# Editing a nanobody against a Corynebacterium DUF3263 protein

The target was a DUF3263 domain-containing protein from Corynebacterium.

Target sequence, possibly a single domain: MDDDQAEADAADGGIVFDDAALLAFEKAHPRPSGKKDDLIRERGLTPVSYYQRLNKLIDTAWAREKYPVMLAQLERLRKI

Starting nanobody, numbered sequentially rather than by an antibody scheme: EVQLVESGGGLVQAGGSLRLSCVASGITLSKWFVAWYRQPPGNERDWVATIYGGLPYYADSVKGRFTVSRDNAKNTLYLQMNSLEPEDTATYYCWDGSGSIWGQGTLVTVSS

Structure prediction before any mutation:
Amino acid sequence: MDDDQAEADAADGGIVFDDAALLAFEKAHPRPSGKKDDLIRERGLTPVSYYQRLNKLIDTAWAREKYPVMLAQLERLRKI
Amino acid sequence: EVQLVESGGGLVQAGGSLRLSCVASGITLSKWFVAWYRQPPGNERDWVATIYGGLPYYADSVKGRFTVSRDNAKNTLYLQMNSLEPEDTATYYCWDGSGSIWGQGTLVTVSS
């Protein structure tokens, strides 16, 4: 029975590294650059998807608890 | 009805200058992250310049030639492009990180 109809998981949306790793990456690479974008792509995200996820994380309580200085600054700069 | 609208593209000779505008409506341009990207013909969309946390950052290929700026009273992001080269030919898009939206693009063609 080699004809396995295992459904291919098409949820390849660039959510390769988790939210904690993403925040650690932002702490390590705070400034936009071509090199930062290349490193983001190496981790399976597009740069735009990376910043979309970061934008959502700025609103979470656990991110503010883990990285209070960085998140306070990002919240201040993002406010509309 | 949130949108970003780029303008100011056109045909220019090498060595020339253009100023692109991106006007936001329905949303205030992000104070955190607003950016210009470009898509050269037949290629993927590449980063050009960003205002991040109030400071400008540039791709190496445009440093010293391009200046990104914003006018908060007009809710507008600008890209001043000087010393244009044929390699700068592309459709230029703006992107707002807080709203996660793209503009429709404005075409820049640099002829030799």
């Amino acid at each position: 029975m080699d004809d396995d109809q295992a459904e291919a998981d098409a949820a390849d949306g660039g959510i390769v590294f988790d939210d904690a790793a993403l925040l650690a990456f932002e702490k390590a690479h705070p400034r936009p650059s071509g090199k930062k974008d290349d490193l983001i792509r190496e981790r399976g995200l597009t740069p735009v998807s990376y910043y979309q996820r970061l934008n959502k994380l700025i609103d979470t309580a656990w991110a503010r608890e883990k990285y209070p200085v960085m998140l306070a600054q990002l919240e201040r700069l993002r406010k509309i | 009805e949130v949108q970003l609208v780029e303008s100011g593209g056109g045909l220019v000779q090498a060595g020339g200058s253009l100023r692109l505008s991106c006007v936001a409506s329905g949303i205030t341009l992000s104070k955190w992250f607003v950016a210009w990207y470009r898509q050269p013909p037949g290629n993927e969309r590449d980063w050009v310049a960003t205002i991040y946390g109030g400071l400008p950052y540039y791709a190496d290929s445009v440093k010293g030639r391009f200046t990104v700026s914003r006018d908060n009273a007009k809710n507008t992001l600008y890209l001043q492009m000087n010393s244009l080269e044929p390699e700068d030919t592309a459709t230029y898009y703006c992107w707002d990180g807080s709203g996660s939206i793209w503009g429709q693009g404005t075409l820049v063609t640099v002829s030799s």

Every structure and effect reported here came from computer prediction, not measurement.

## 1. Y52→M and G97→Y

Pairing Y52→M in CDR2 with G97→Y in CDR3 was expected to reduce affinity relative to the starting design, which remained the template for further edits. Binder Y52 had hydrogen-bonded to target E26 and rested against P32, while binder G97 grazed target N55. The variant could not be placed reliably. Methionine lacks the hydroxyl for that bond, although the bulk added at 97 may also have mattered.

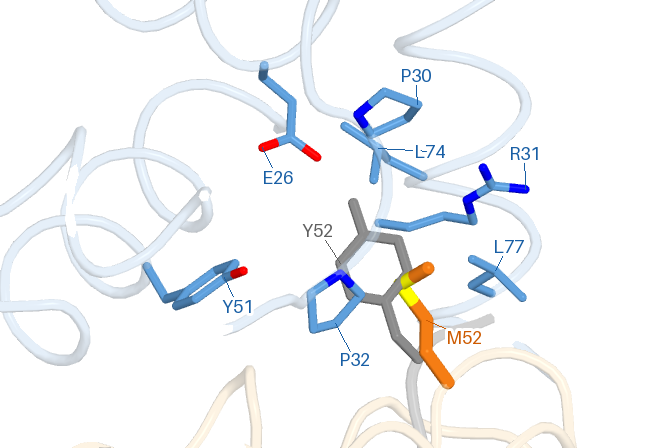
Y52→M near target E26 and P32, with the old side chain gray, the new one orange and target residues blue. Each close-up shows one of several predicted models, with close polar atoms joined by dashes; the text goes by what most predictions agree on, which may be fewer bonds.

## 2. W32→M

The CDR1 edit W32→M was expected to enhance affinity, and this variant became the template. Tryptophan had covered target Y51, L54, N55, L77 and R78, whereas methionine met only N55. The nanobody shifted, however: its K31 backbone bonded to target R78, its F33 reached target P32, and its Y52 left target E26 for the region around L74. The benefit probably arose from this rearrangement.

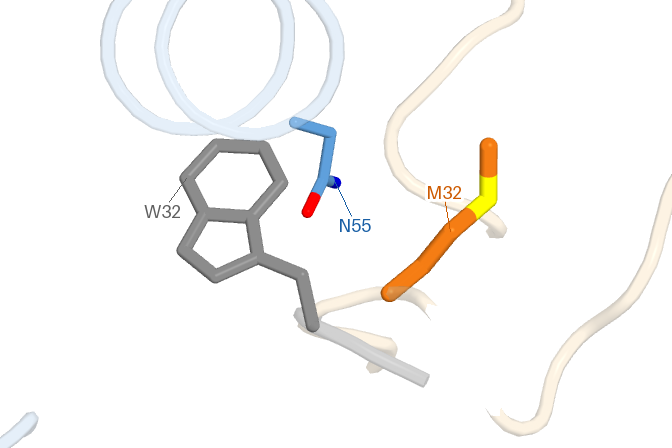
W32→M beside target N55, with the old binder superimposed on the new pose.

## 3. K31→D and S98→E

Together, K31→D in CDR1 and S98→E in CDR3 were expected to reduce affinity sharply. Binder K31 had lain against target R78, and the backbone of binder S98 had bonded to target Q52. Both edits made the loops more negative, but without a dependable pose the cause stayed unclear.

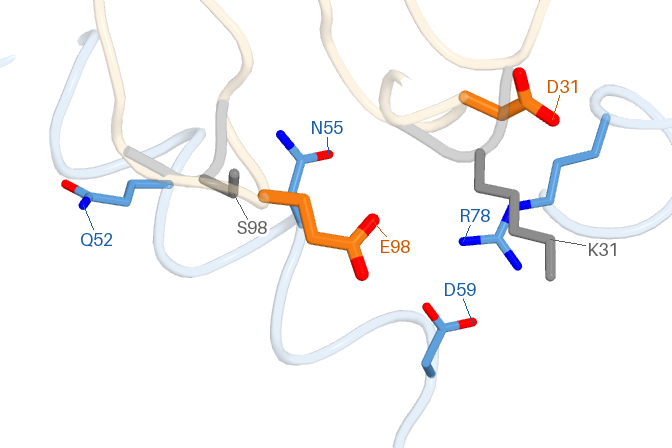
K31→D and S98→E overlaid on the template pose, near target Q52, D59 and R78.

## 4. S30→T, K31→D and F33→Y

A large reduction in affinity was predicted for the CDR1 edits S30→T, K31→D and F33→Y. Binder S30 had only brushed target R78, but binder F33 had nestled among target P32, Y51, L54, I58 and L74. No convincing complex emerged. A hydroxyl may have suited that largely nonpolar site poorly, though the edits were not separated here.

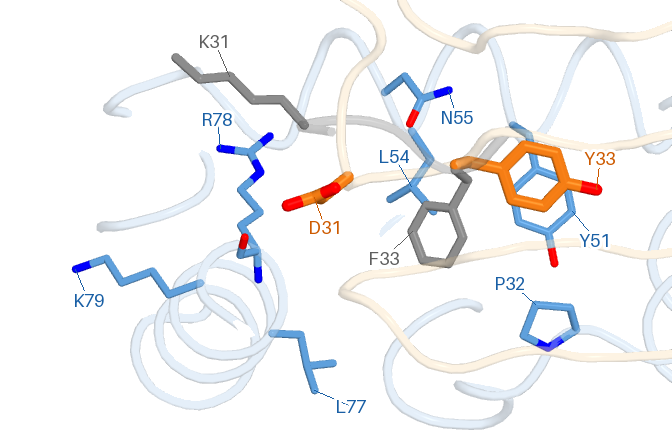
F33→Y and K31→D overlaid on the template pose, near target P32, Y51 and R78.

## 5. G53→V and S98→Q

Combining G53→V in CDR2 with S98→Q was expected to reduce affinity greatly. Binder G53 had sat just within reach of target L77 and R78, and binder S98 had bonded through its backbone. The variant's placement was uncertain. Either larger side chain might have crowded the interface or altered its loop.

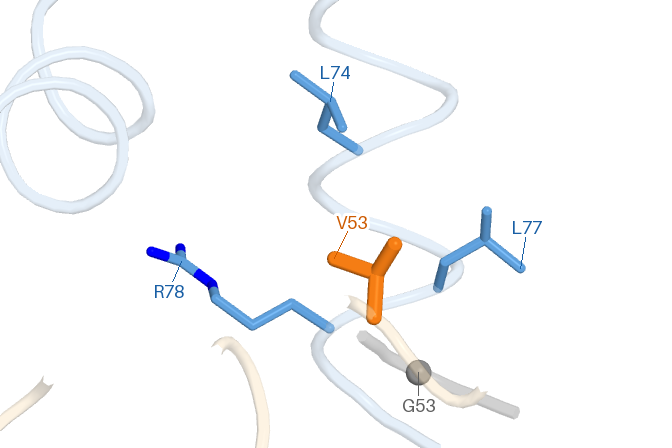
G53→V beside target L74, L77 and R78.

## 6. F33→Y

On its own, F33→Y was expected to reduce affinity steeply. The new ring kept target Y51 but lost P32, L54, I58 and L74, along with the backbone hydrogen bond to N55. Since tyrosine adds only a hydroxyl, the site in this pose apparently lacked room or a bonding partner for that group.

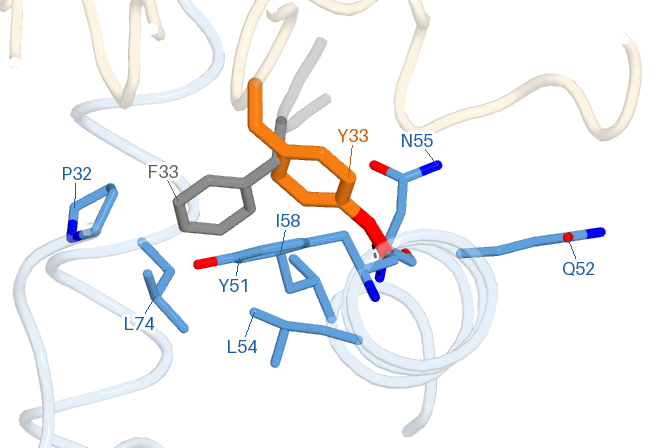
F33→Y among target P32, Y51, L54, I58 and L74.

## 7. G53→A, G54→Y and G97→L

Replacing three glycines, through G53→A and G54→Y in CDR2 and G97→L in CDR3, was expected to reduce affinity. Alanine met target L77, tyrosine met L77 and I80, and leucine lay across Y51, Q52 and N55 without glycine's backbone bond to N55. The pose moved, separating binder K31 from target R78 and binder F33 from target P32. The added packing seemingly failed to repay those losses.

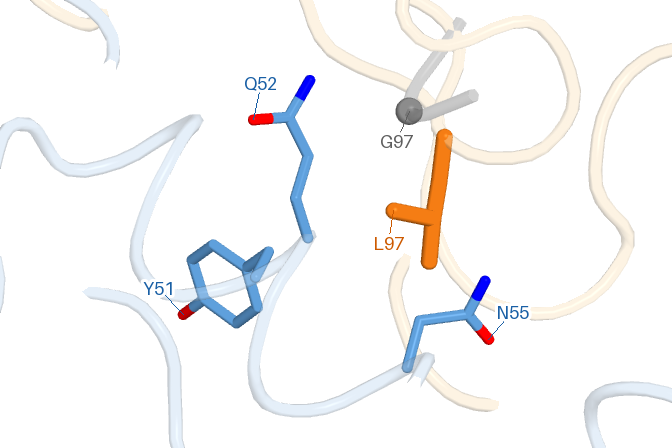
G97→L near target Y51, Q52 and N55, with the old binder superimposed on the new pose.

## 8. Y52→R and Y57→L

Predicted affinity fell heavily with the CDR2 edits Y52→R and Y57→L. Binder Y52 had contacted target I58, L74, L77 and R78, hydrogen-bonding to R78 and the L74 backbone, while binder Y57 leaned on target R31 and P32. No reliable pose remained. Arginine plausibly fitted badly on a nonpolar patch beside another positive charge.

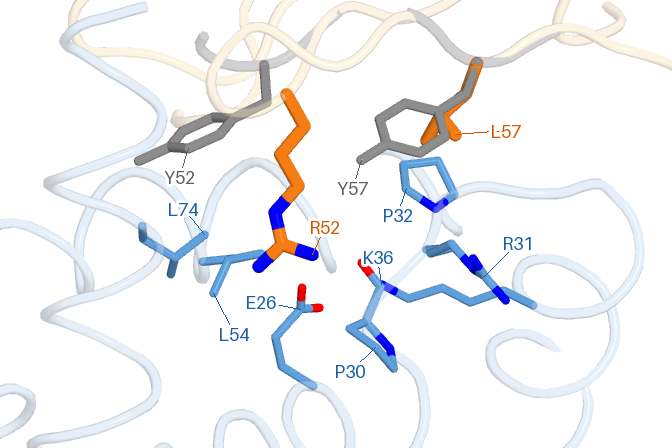
Y52→R and Y57→L overlaid on the template pose, near target R31, P32 and L74.

## 9. F33→V

The single edit F33→V was expected to reduce affinity severely. The binding geometry became uncertain, probably because short, branched valine could not span the surface from target P32 to L74 as phenylalanine had.

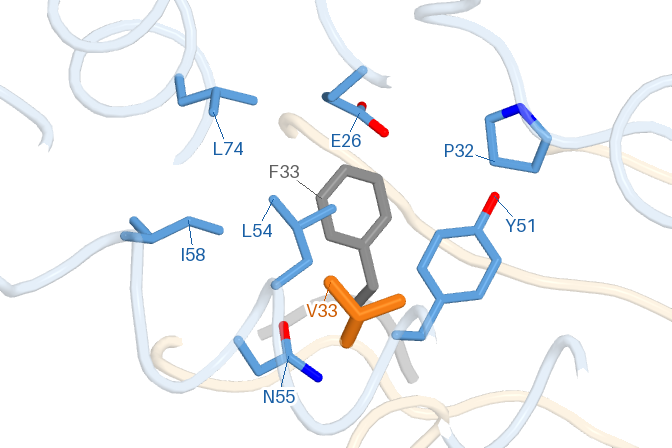
F33→V overlaid on the template pose, among target P32, Y51, L54 and L74.

## 10. S30→T, M32→Y and F33→Y

The CDR1 combination S30→T, M32→Y and F33→Y was expected to enhance affinity, and all three edits entered the template. Binder Y32 lay against target L54, N55, I58, L77 and R78, hydrogen-bonded to the backbones of Y51 and N55, and paired its own backbone with that of L77. Binder T30 settled against target R78, and as the pose shifted, binder Y52 regained its bond to target E26.

Binder Y33 touched only target Y51, just as in variant 6. This time an aromatic ring at 32 covered much of the vacated surface, which may explain why a previously costly edit was tolerated.

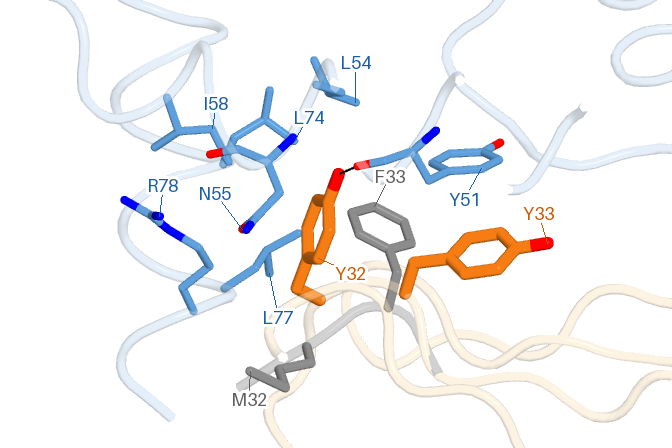
M32→Y and F33→Y near target Y51, N55 and L77, with the old binder superimposed on the new pose.

## 11. K31→D and G99→R

With K31→D in CDR1 and G99→R in CDR3, affinity was expected to be greatly enhanced, making this variant the template. Aspartate preserved lysine's backbone bond and packing with target L77 but no longer reached I80. Binder R99, like the glycine before it, had no stable target partner. Elsewhere, binder S100 gained a hydrogen bond to target Q52, and binder Y32 lost its packing against target L77.

These small changes did not readily explain so large an effect, and neither edit could be credited alone. K31→D had also appeared in two unfavorable variants, with different companions and another template.

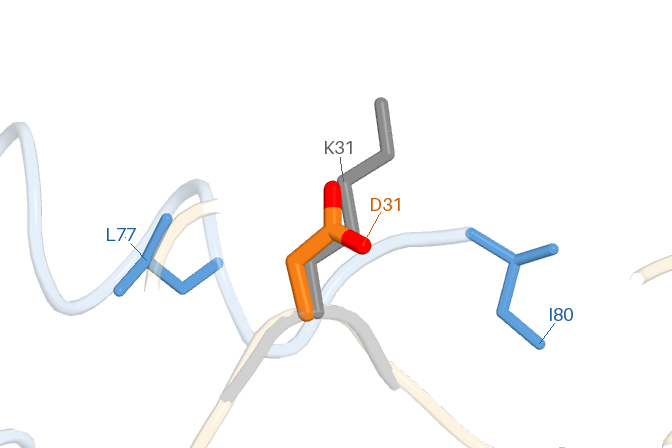
K31→D beside target L77 and I80.

## 12. T30→D, Y52→M and Y57→S

Introducing T30→D, Y52→M and Y57→S was expected to reduce affinity substantially. Binder T30 had touched target R78, and the two CDR2 tyrosines had together engaged target E26, R31, P32, Y51 and L77. No trustworthy pose was found, perhaps because two rings and the hydrogen bond to E26 were removed at once.

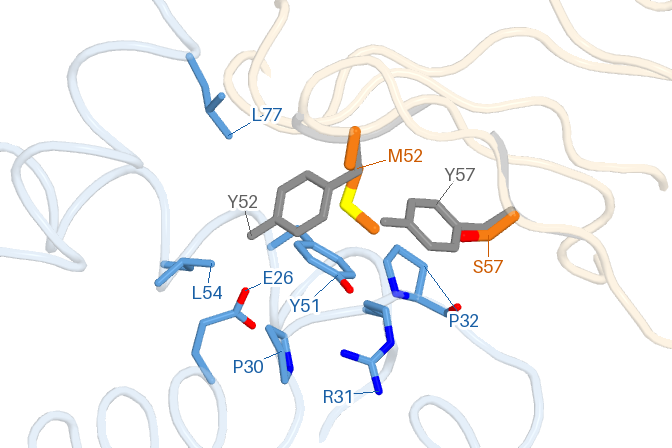
Y52→M and Y57→S overlaid on the template pose, near target E26, R31 and P32.

## 13. Y52→G

Y52→G alone brought a major reduction in expected affinity. Glycine left no side chain to bond with target E26 or cover P32, Y51 and L77, and the complex became ill-defined. This suggested that the tyrosine was an anchor, although extra loop flexibility could have contributed.

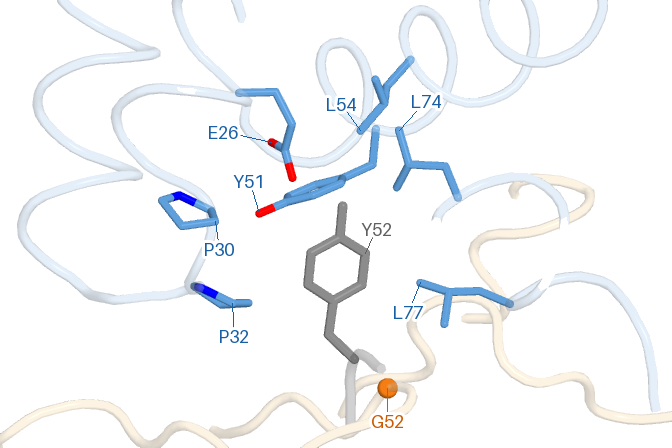
Y52→G overlaid on the template pose, near target E26, P32, Y51 and L77.

## 14. Y33→K and Y57→E

The charged pair Y33→K and Y57→E was expected to reduce affinity. In a different pose, binder K33 formed a salt bridge with target E26 and a hydrogen bond to the P30 backbone, while binder E57 paired with target R31. Charged groups pay to shed water, so these bridges may have been worth less than the ring packing they replaced around target P32.

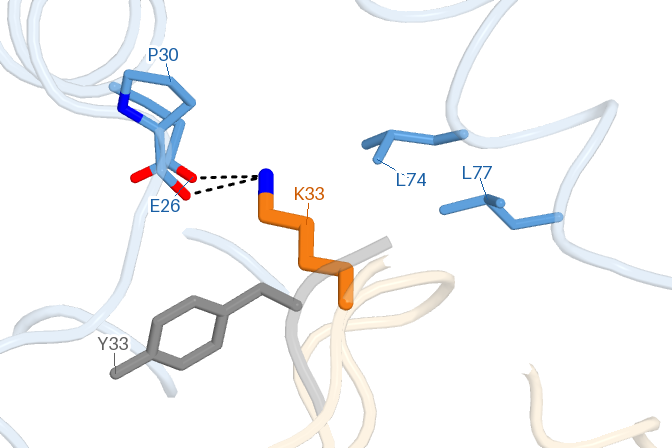
Y33→K near target E26 and P30, with the old binder superimposed on the new pose.

## 15. T28→M, Y32→Q and T50→W

Affinity was predicted to drop sharply with T28→M and Y32→Q in CDR1 plus T50→W in CDR2. Binder T28 had rested on target I80, and binder T50 had skimmed target P32. The variant had no clear placement. Losing the broad ring at 32 was a plausible cause, as was crowding from tryptophan.

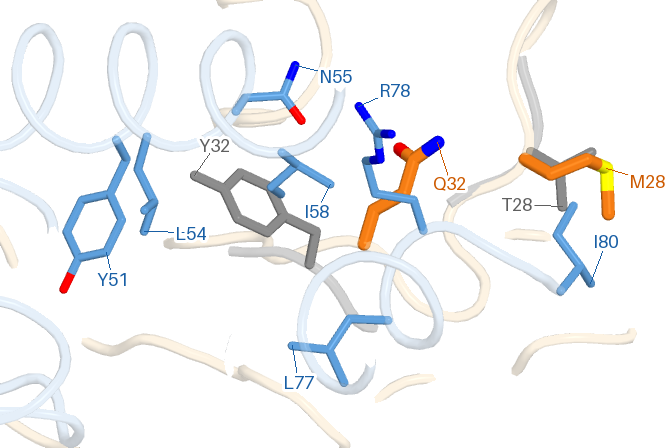
Y32→Q and T28→M overlaid on the template pose, near target N55, R78 and I80.

## 16. Y32→H

By itself, Y32→H was expected to reduce affinity greatly. No pose could be assigned with confidence. Histidine is smaller and more polar than tyrosine, and probably could not both cover target L54 and I58 and reach the backbones of Y51 and N55.

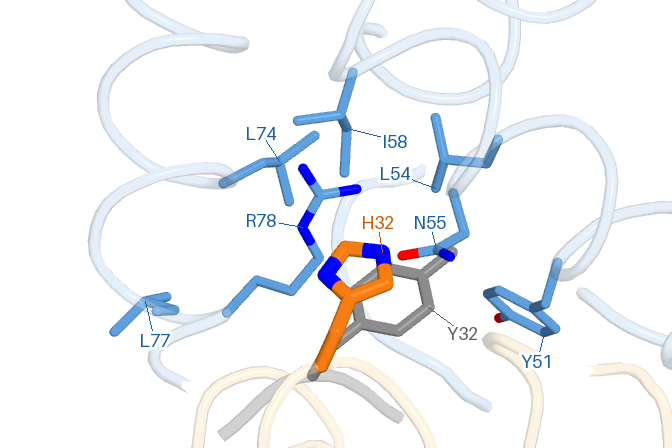
Y32→H among target Y51, L54, N55 and I58.

## 17. Y33→F, W95→Y and S100→T

Y33→F, joined by W95→Y and S100→T in CDR3, was expected to reduce affinity by a wide margin. Phenylalanine retained target P32 and Y51. Binder Y95 kept target V48 but lost Y51 and Q52, and binder T100 touched target Q52 without serine's hydrogen bond. The losses pointed toward CDR3, though no edit was isolated.

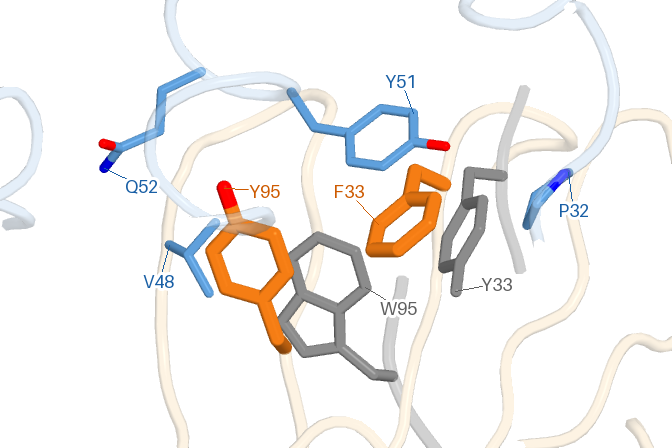
Y33→F and W95→Y near target P32, V48, Y51 and Q52.

## 18. Y33→V and Y57→F

Much lower affinity was predicted for Y33→V with Y57→F. Valine removed the ring lying on target P32 and Y51, while phenylalanine removed only a hydroxyl from the ring against R31 and P32. The pose was unresolved, but variant 9 made valine the likelier cause.

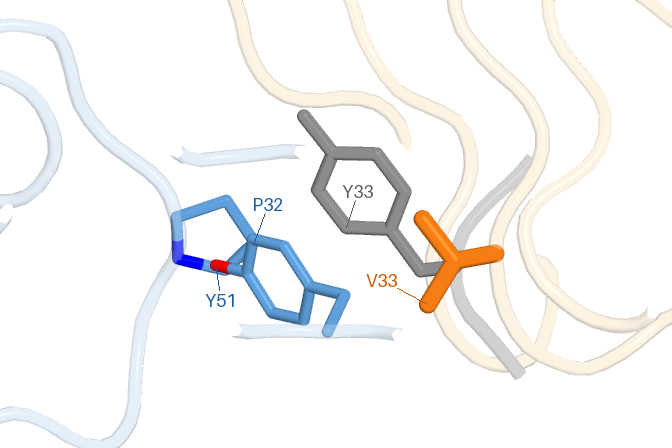
Y33→V beside target P32 and Y51.

## 19. Y33→V and G53→V

Two valines, Y33→V and G53→V, were expected to reduce affinity strongly. Binder V53 reached target Q73 and L77, but binder V33 made no lasting contact, and binder T28 and T30 came away from target I80 and R78. New CDR2 packing apparently could not offset the loosening of CDR1.

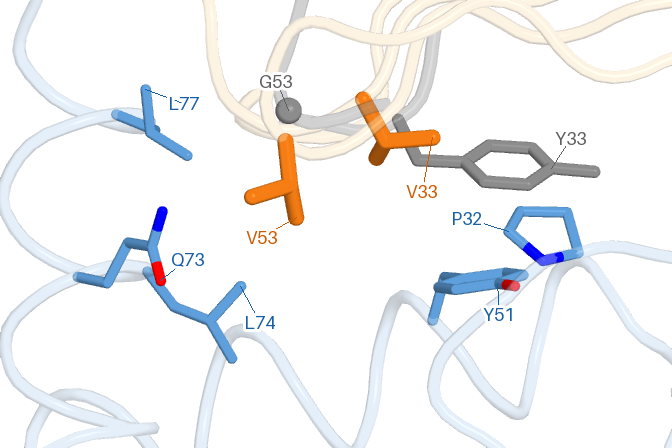
G53→V and Y33→V near target P32, Y51, Q73 and L77.

## The resulting design and the target's preferences

Variant 11 was the best overall, with far higher expected affinity than the start. Its net edits were S30→T, K31→D, W32→Y, F33→Y and G99→R.

Final sequence: EVQLVESGGGLVQAGGSLRLSCVASGITLTDYYVAWYRQPPGNERDWVATIYGGLPYYADSVKGRFTVSRDNAKNTLYLQMNSLEPEDTATYYCWDGSRSIWGQGTLVTVSS

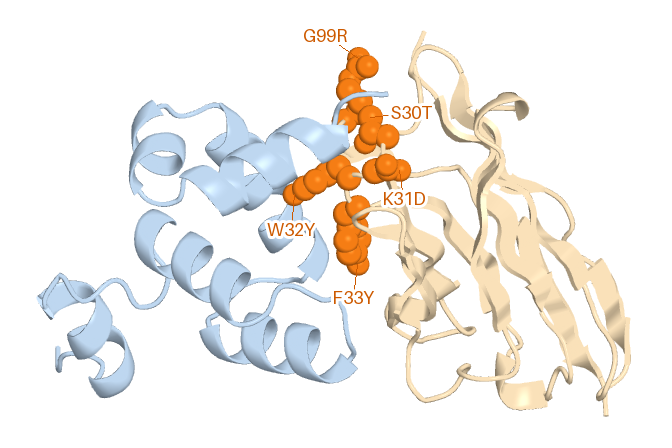
The final complex, with the target pale blue, the binder pale orange and side chains that differ from the start as orange spheres.

The predictions favored an aromatic binding surface with well-placed hydrogen bonds. At binder position 32, tyrosine combined packing around target L54 and I58 with bonds to the helix backbone. Position 33 needed a ring against target P32 and Y51, with the choice of phenylalanine or tyrosine apparently depending on its neighbors and the pose. Binder Y52 supplied both a ring and a hydroxyl for target E26, while binder Y57 and framework W47 covered the target loop around P32.

Binder W95, Y37 and W102 gathered around target V48, and the small hydroxyl side chain of binder S100 bonded to target Q52. Binder T30, D31 and R99 were favored only as parts of combinations.

The predictions disfavored valine at 33, histidine at 32 and every variant that replaced binder Y52. Combinations that enlarged binder G53, G97 or S98, or traded aromatic packing for salt bridges, also lowered expected affinity.